# Design review: an antibody Fv against the PRD domain of the Bacillus anthracis anthrax toxin expression trans-acting positive regulator

Target sequence: PFPYINKQNITDLINKMEKILNVQMYTYSKHKLCVLFAITISRLLSGNTIDNVSGLILVNKNDDHYKTVASITSELQNSFGVTLHETEISFLALALLLSLGNSITT

Starting Fv, numbered sequentially along each chain: VH: QVQLVQSGAEVKKPGASVKVSCKASGYDFTSGFINWMRQAPGQGLEWMGWILPYYGDTTYADKFQGRVTFTLDTSISTAYMELSRLRSDDTAVYYCARGPTFTPNKDNGKWGQGTLVTVSS VL: DVVMTQSPLSLPVTLGQPASISCRSSQSLLSLGGFSFLHWYLQKPGQSPQLLIYLVSKRYWGVPDRFSGSGSGTDFTLKISRVEAEDVGVYYCMQRLNGIRTFGQGTKLEIK

Computed backbone of the complex, before any changes:
């Protein structure tokens, strides 16, 4: 569904996040996270940022998941030409947390 | 087999600095977080912060911000904690620990053996 | 920071009897992912702390099933169904919501 976005690059970044956190996600959870990253990248490439959540802290910047997403930001910029602001990092960190939750609770 | 081996006990005077090492073995050093804790004699545990060996990112507890520095030497799989401007109430056993993460196994949740730092006049 | 309050701080127990340790947090530990980031550690005499229970109720590798954890929101409990001599030590709860870790004061379990 995103033919101009290289899914392998996103998968590689998700694998790096797994290594950083020292976790393994189910294949299904990783796929859903990959799709969510692709949607976010597509949105950013179209100029559609999340601007109305500037006062909303979804995942704290000291949280392990926030730091993990923030750590791969330069690779996202290099691979896709996007820059993630704090709000977008927080959103993706929530997505990561939820994907890990499905791997643990189920 | 995951191990975290810390440097030996230290005696310091007030105003000095101490650097405690934590050598990791049995796993990929860039995987996971390294946490630092301390425990004053007869007291409970206190978290000082963590470092992420993959990128070198750090988070320090507010109490220690400005006095503690975490560093790495990845060539020897070693993490370091340096605490400066020591006071007598910094006397404690200092621990490094890996994890835990969401799904800890026998390789997560390991602690070093501890390093006693004594600060006295 | 989230303050963790344990009770009791001292827990003498007769060998073979149950034990219960309470831990209360100053705010809910429930994450948006549906977990509560509450862990329990045991520090045996002369040893480093070791992970006992993670995510409220999950036993770490090698932990006997006489240990159980429960709770939600701000109130959490560690139970030992039948205390053995090897269970002596100080028990700590720890939270890591939002990445900042704080420990309870510790509960010293002793055989009377």
């Amino acid at each position: 569904p995103f033919p101009y976005i290289n899914k392998q690059n996103i998968t590689d970044l998700i694998n790096k996040m797994e290594k950083i956190l020292n976790v393994q996600m189910y294949t299904y959870s990783k796929h859903k996270l990959c799709v969510l990253f692709a949607i976010t990248i597509s949105r950013l490439l179209s100029g559609n940022t999340i601007d109305n959540v500037s006062g909303l802290i979804l995942v704290n910047k000291n949280d392990d998941h926030y730091k993990t997403v923030a750590s791969i930001t330069s690779e996202l910029q290099n691979s896709f030409g996007v820059t993630l602001h704090e709000t977008e990092i927080s959103f993706l960190a929530l997505a990561l947390l939820l994907s890990l939750g499905n791997s643990i609770t189920t | 087999q995951v191990q975290l081996v810390q440097s030996g006990a230290e005696v310091k005077k007030p105003g000095a600095s101490v650097k405690v090492s934590c050598k990791a073995s049995g796993y990929d050093f860039t995987s996971g977080f390294i946490n630092w804790m301390r425990q004053a004699p007869g007291q409970g545990l206190e978290w000082m912060g963590w470092i992420l060996p993959y990128y070198g990112d750090t988070t320090y507890a507010d109490k220690f911000q400005g006095r503690v520095t975490f560093t790495l030497d990845t060539s020897i799989s070693t993490a370091y904690m340096e605490l400066s401007r020591l006071r007598s109430d910094d006397t404690a056993v200092y621990y490094c620990a890996r994890g835990p993460t969401f799904t800890p196994n026998k390789d997560n949740g390991k602690w070093g053996q501890g390093t006693l730092v004594t600060v006295s006049s | 920071d989230v303050v963790m309050t344990q009770s009791p701080l001292s827990l003498p127990v007769t060998l073979g009897q149950p034990a219960s340790i309470s831990c209360r947090s100053s705010q809910s530990l429930l994450s948006l992912g549906g977990f509560s980031f509450l862990h329990w550690y045991l520090q045996k005499p002369g040893q480093s702390p070791q992970l006992l229970i993670y995510l409220v109720s999950k036993r770490y590798w090698g932990v006997p099933d006489r240990f159980s954890g429960s709770g939600s929101g701000t109130d959490f409990t560690l139970k030992i169904s039948r205390v053995e001599a090897e269970d002596v030590g100080v028990y700590y709860c720890m939270q890591r919501l939002n990445g900042i870790r704080t420990f309870g004061q510790g509960t010293k379990l002793e055989i009377k």

All structures and binding effects described here are computed predictions, not experimental findings.

## VH Y55F/F102I

Upon VH Y55F/F102I, the complex was predicted to form less readily than with the starting design, which remained the running best. In CDR-H2, Phe55 still packed against target Ile20 and Ser71 but lacked the hydroxyl that had hydrogen-bonded to Glu75. In CDR-H3, Ile102 kept target His65, Leu97 and Leu100 but lost Ile104. Either loss could have mattered.

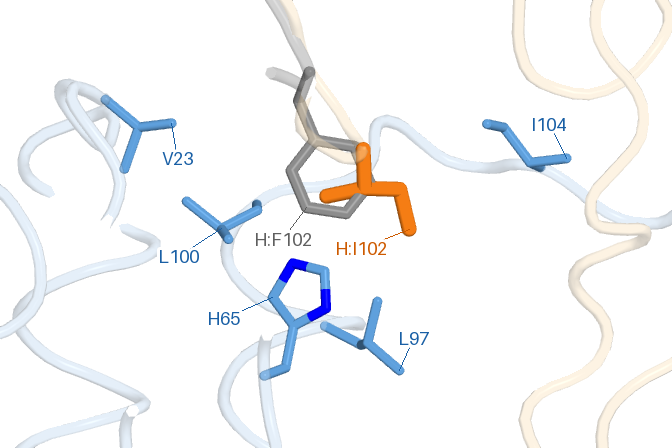
VH F102I, old side chain gray and new orange, with target Val23, His65, Leu97, Leu100 and Ile104 in blue. Throughout, dashed lines are the polar contacts of just the one model drawn; the text follows the consensus of the predictions, so the two can differ.

## VH N108F

The VH N108F mutation in CDR-H3 spared predicted affinity and was not kept. The ring lay against target Asn22 without the asparagine's hydrogen bond, suggesting that this bond was dispensable.

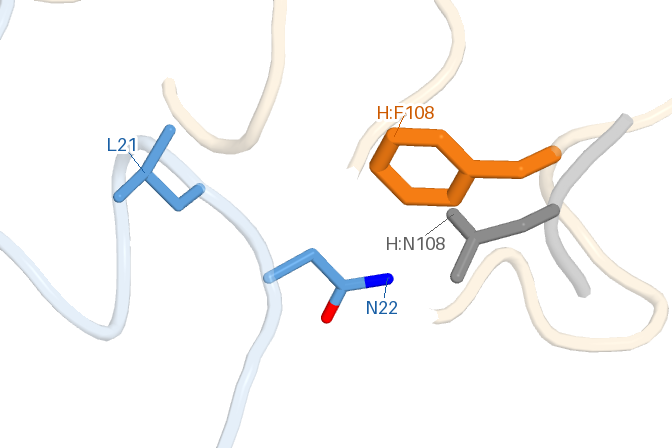
VH N108F beside target Leu21 and Asn22.

## VL G33L/F35M

Engineered into the running best, VL G33L/F35M loosened modelled binding and was dropped. In CDR-L1, Gly33 had grazed target Leu97 and Leu98, while Phe35 had rested on Leu97 and Gly101. The variant could not be placed reliably, so crowding and loss of aromatic packing remained conjectures.

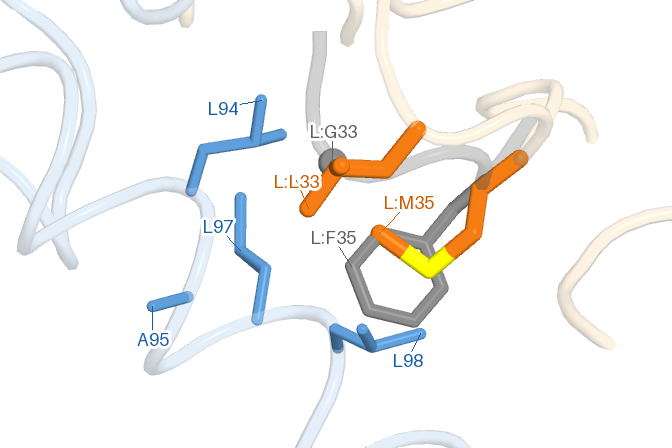
VL G33L/F35M near target Leu94, Leu97 and Leu98, with the old binder overlaid on the new pose.

## VH L52Q/N105R

VH L52Q/N105R was predicted to raise affinity greatly and became the running best. In CDR-H2, Gln52 retained the leucine's packing on target Ile20 while adding an amide capable of hydrogen bonding. In CDR-H3, Arg105 packed against and hydrogen-bonded to target Asn22, where VH Asn105 had made no lasting contact. VL Asn98 also gained a backbone hydrogen bond with target Asp63. This variant alone could not separate the two mutations.

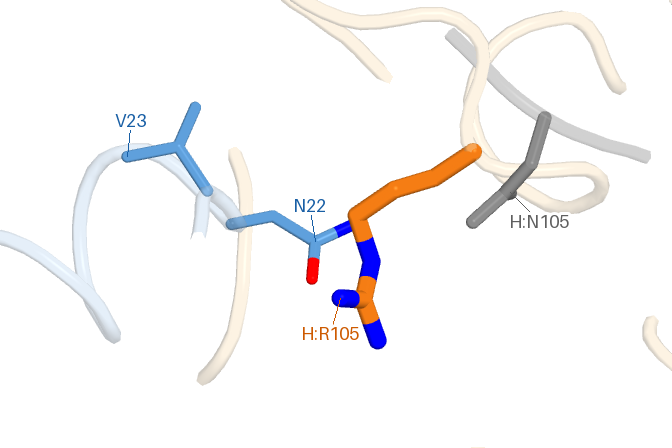
VH N105R beside target Asn22 and Val23.

## VH D57T

The model indicated improved binding for VH D57T in CDR-H2, and it was carried forward. Asp57 had only brushed target Ser71, and Thr57 lay just as lightly against Ser71 and Lys67. The benefit may have been indirect: VH Trp50 gained a hydrogen bond to target Asp64, and the VH Thr58 backbone gained one to target Lys67.

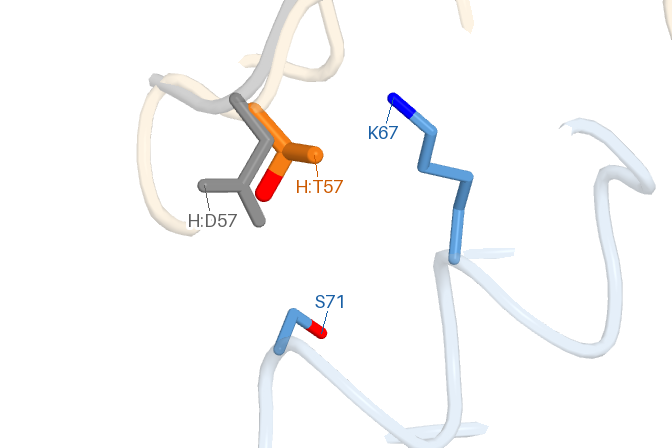
VH D57T near target Lys67 and Ser71.

## VH T101N/N108A

With VH T101N/N108A in CDR-H3, the complex was predicted to form about as readily, and the running best stood. Position 101 moved its packing and hydrogen bond from target Leu21 to Asn22, apparently an even trade. Ala108, like the asparagine in this background, only skimmed target Asn22.

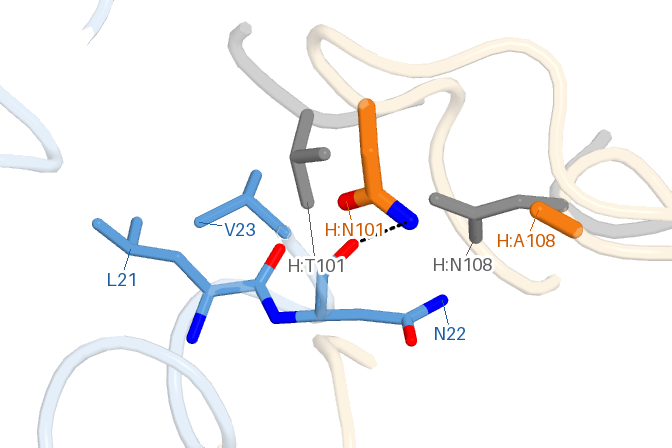
VH T101N/N108A with target Leu21, Asn22 and Val23.

## VH R105N

The VH R105N reversion left computed affinity about level, and Arg105 stayed. Its packing on target Asn22 vanished at no evident cost, pointing to L52Q as the likelier source of the earlier large gain.

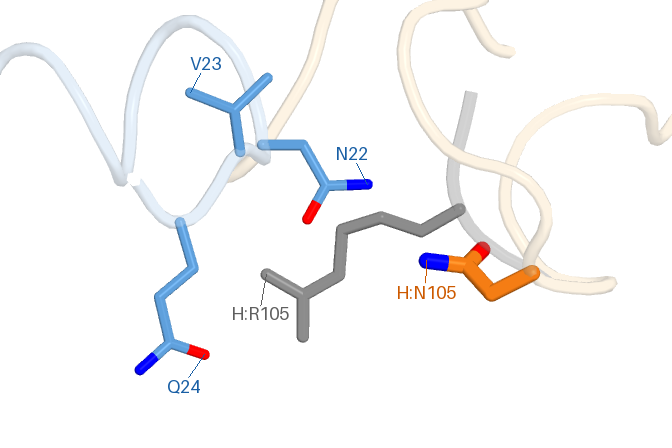
VH R105N near target Asn22, Val23 and Gln24.

## VH T57W/VL N98Q

Introduced into the running best, VH T57W/VL N98Q greatly loosened predicted binding and was rejected. Trp57 pressed against target Ile20, Lys67, Thr68 and Ser71, where threonine had hardly made contact. In CDR-L3, Gln98 lost the backbone hydrogen bond with target Asp63. The binder shifted, and target Lys19 lost its salt bridge to VH Asp28 and its backbone bond to VH Gly32. The bulky indole may have displaced the Fv, although neither mutation was tested alone.

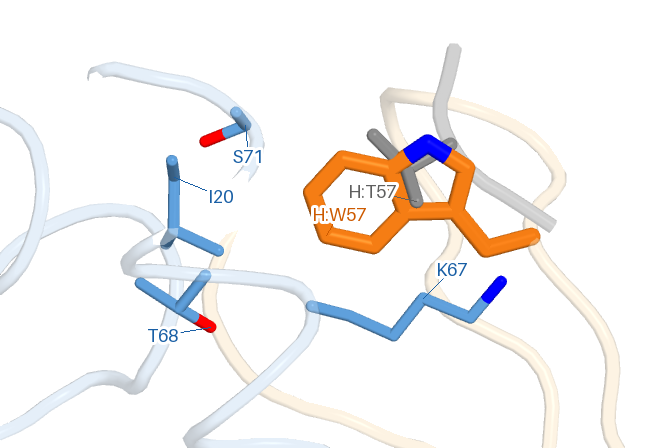
VH T57W with target Ile20, Lys67, Thr68 and Ser71.

## VH S31W/VL N98H

VH S31W/VL N98H was predicted to lower affinity and was discarded. In CDR-H1, Ser31 had hydrogen-bonded to target Asn22 and the Lys19 backbone. Trp31 merely leaned on Lys19, and the VH Asp28 salt bridge disappeared. VL His98 preserved the contacts with target Asn60 and Asp63, making the tryptophan the more plausible cause.

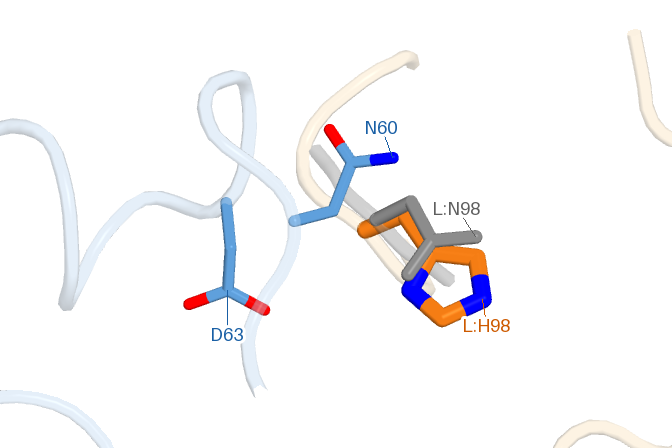
VL N98H beside target Asn60 and Asp63.

## VH S31Q

Modelling gave essentially unaltered binding for VH S31Q, which was not adopted. Glutamine gave up the bond to the target Lys19 backbone, but packed against Lys19 and Asn22 and still hydrogen-bonded to Asn22. A flexible polar side chain seemed acceptable here.

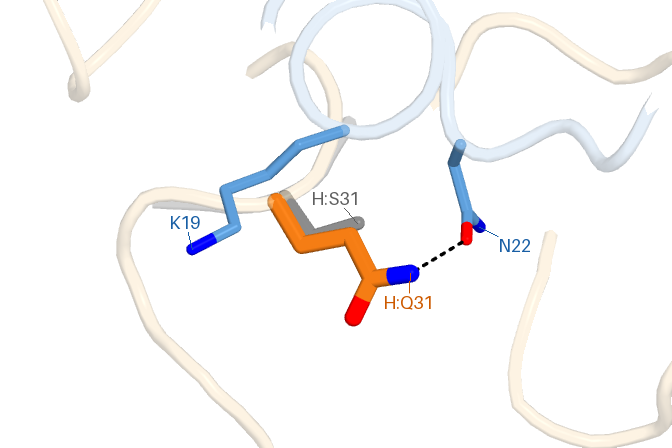
VH S31Q with target Lys19 and Asn22.

## VH G32N

After VH G32N in CDR-H1, the modelled complex formed about as readily, and glycine was retained. Gly32 had made backbone hydrogen bonds with target Lys19 and Ile20. Asn32 kept only the latter, perhaps compensating by packing against target Asn22.

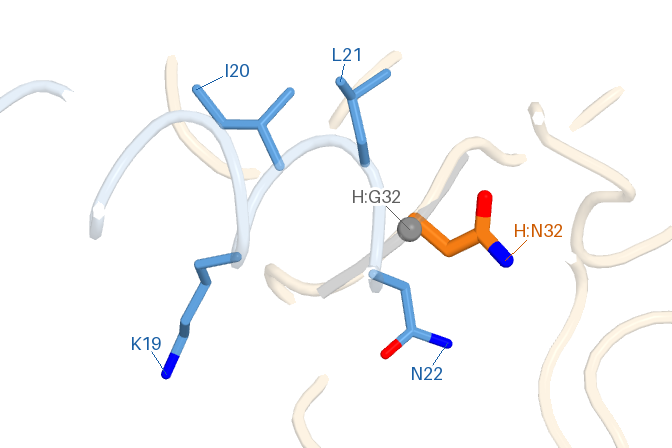
VH G32N with target Lys19, Ile20, Leu21 and Asn22.

## VH F102I

The VH F102I mutation slightly boosted predicted affinity and joined the running best. The smaller, branched side chain released target His65 and Leu97 but kept hydrophobic contact with Leu100 and Ile104, while VH Thr101 moved from target Leu21 to Asn22. These contacts did not clearly explain the gain. The result cast suspicion on Y55F in the first variant, although the background had since changed.

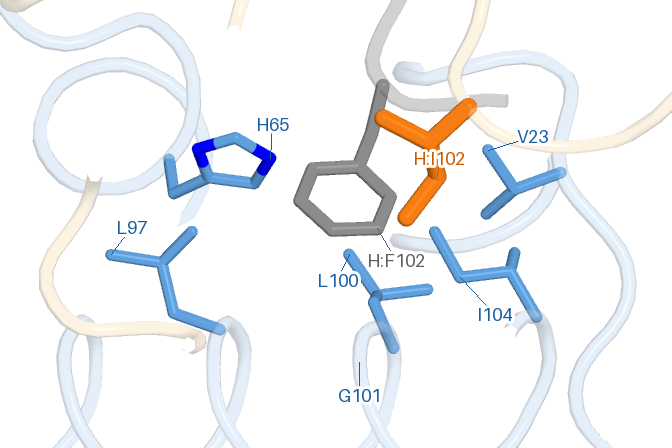
VH F102I among target His65, Leu97, Leu100 and Ile104.

## VH G32N in the Ile102 background

Engineered into the new running best, VH G32N loosened predicted binding and was set aside. Asn32 again traded the backbone bond with target Lys19 for packing on Asn22. This time VH Ser31 also lost its bond to target Lys19, and VH Thr59 its bond to target Lys67, which might explain the different outcome.

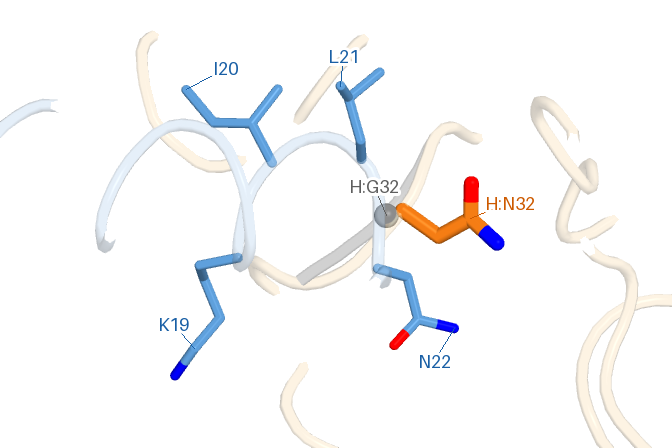
VH G32N beside target Lys19 through Asn22.

## VH N108T

VH N108T was expected to leave affinity intact and was not carried forward. Threonine only grazed target Asn22, to which asparagine had hydrogen-bonded. As with phenylalanine and alanine, the position appeared permissive.

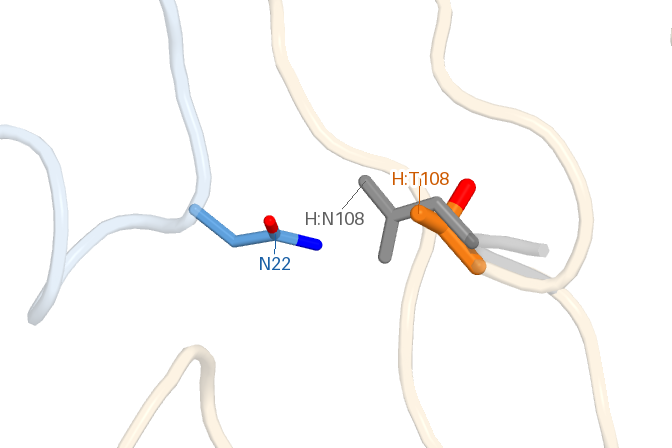
VH N108T near target Asn22.

## VH Q52N

The prediction for VH Q52N was impaired binding, so Gln52 stayed. In the running best, glutamine both packed against target Ile20 and hydrogen-bonded to its backbone. Asparagine, one methylene shorter, kept only the packing. Leucine had also lacked this bond, suggesting that the site rewarded an amide with sufficient reach.

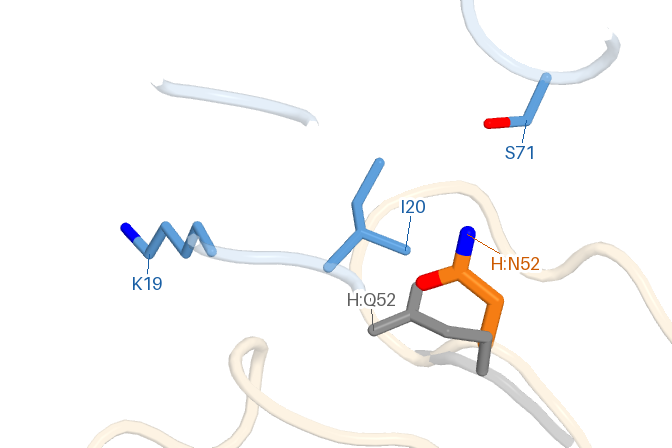
VH Q52N with target Lys19, Ile20 and Ser71.

## VL F37Q/N98F

Upon VL F37Q/N98F, the complex was predicted to form slightly less readily, and the pair was dropped. In CDR-L1, Phe37 had packed against target His65, whereas Gln37 only brushed Ile104 and Thr105. VL Phe98 maintained the contacts with target Asn60 and Asp63. Losing the His65 packing may have contributed, as may the loss of the VH Gln52 bond to target Ile20.

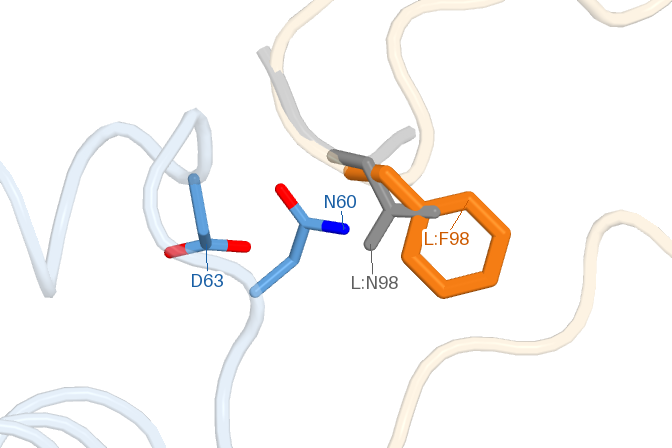
VL N98F beside target Asn60 and Asp63.

## VH G32V

The VH G32V mutation severely compromised predicted affinity and was rejected. No dependable pose emerged, so new contacts could not be read. Glycine had brought its backbone close to target Lys19 and Ile20, an approach that beta-branched valine might hinder more than asparagine did.

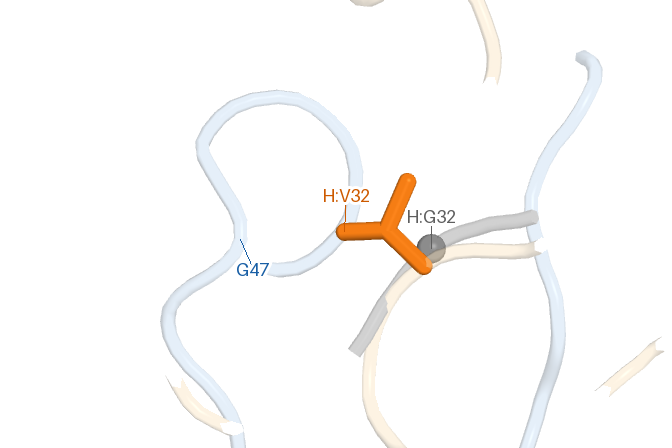
VH G32V near target Gly47, with the old binder overlaid on the new pose.

## VL L30V

Placed in the running best, VL L30V preserved modelled binding and was not kept. Neither side chain at this CDR-L1 position made persistent contact with the target, consistent with the neutral result.

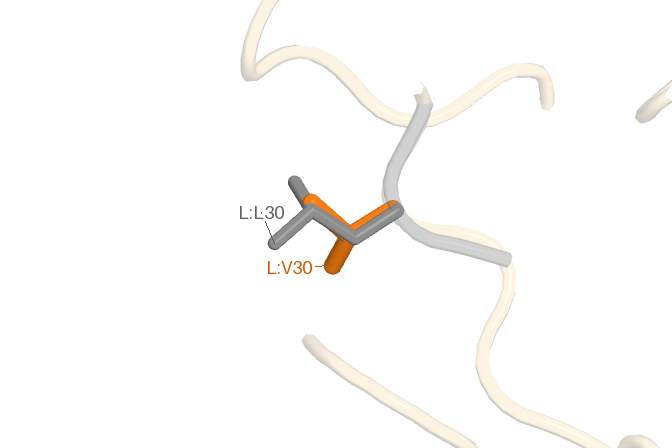
VL L30V, with no target residue close enough to draw.

## VL L32V/N98H

VL L32V/N98H was expected to leave affinity about unchanged, and the running best stood. In CDR-L1, Val32 kept target Leu94 and exchanged Ile57 and Val59 for Leu58, remaining on the same hydrophobic patch. VL His98 again held target Asn60 and Asp63, supporting the inference that VH S31W had caused the earlier decline.

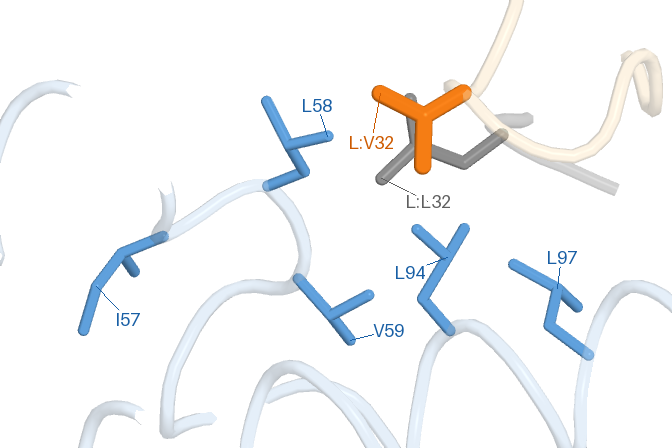
VL L32V among target Ile57, Leu58, Val59 and Leu94.

## Final design: VH L52Q/D57T/F102I/N105R

The overall best design carried these four VH mutations with VL unchanged. It was predicted to bind far better than the start, with a confidently modelled interface.

Final sequence: VH: QVQLVQSGAEVKKPGASVKVSCKASGYDFTSGFINWMRQAPGQGLEWMGWIQPYYGTTTYADKFQGRVTFTLDTSISTAYMELSRLRSDDTAVYYCARGPTITPRKDNGKWGQGTLVTVSS VL: DVVMTQSPLSLPVTLGQPASISCRSSQSLLSLGGFSFLHWYLQKPGQSPQLLIYLVSKRYWGVPDRFSGSGSGTDFTLKISRVEAEDVGVYYCMQRLNGIRTFGQGTKLEIK

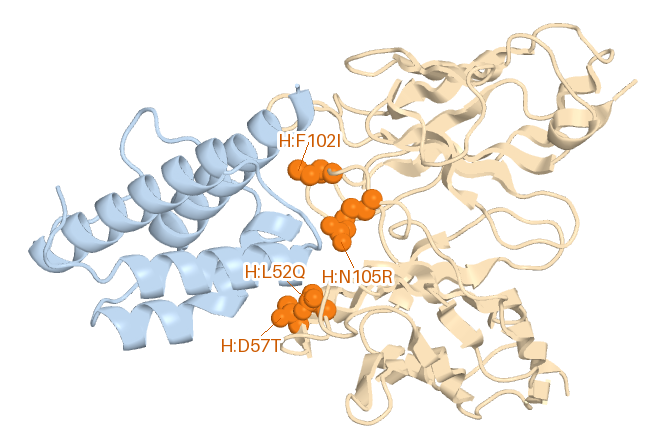
The whole final complex, target pale blue and binder pale orange, with side chains that differ from the start as orange spheres.

## What this target wants from a binder

The predictions favored close polar contacts along target Lys19 to Asn22. These came from an acidic VH Asp28, a hydrogen-bonding serine or glutamine at VH 31, glycine at VH 32 and, most clearly, VH Gln52, long enough to reach the target Ile20 backbone. Nearby, they favored threonine over aspartate at VH 57 and, tentatively, tyrosine at VH 55, although its bond to target Glu75 was absent from the final model.

The favored designs covered the target's nonpolar surface with hydrophobic side chains: VH Ile102 on Leu100 and Ile104, VL Phe35 on Leu97, and leucine or valine at VL 32 on Leu94. VL Arg96 and Arg101 formed salt bridges with target Asp64 but were never varied. VH 105, VH 108 and VL 30 tolerated the substitutions tried.

The predictions argued against enlarging VH Gly32, especially to valine, and against shortening VH Gln52. On the weaker evidence of paired mutations, they also disfavored tryptophan at VH 31 or 57, bulk at VL 33, and removing the rings at VL 35 and 37.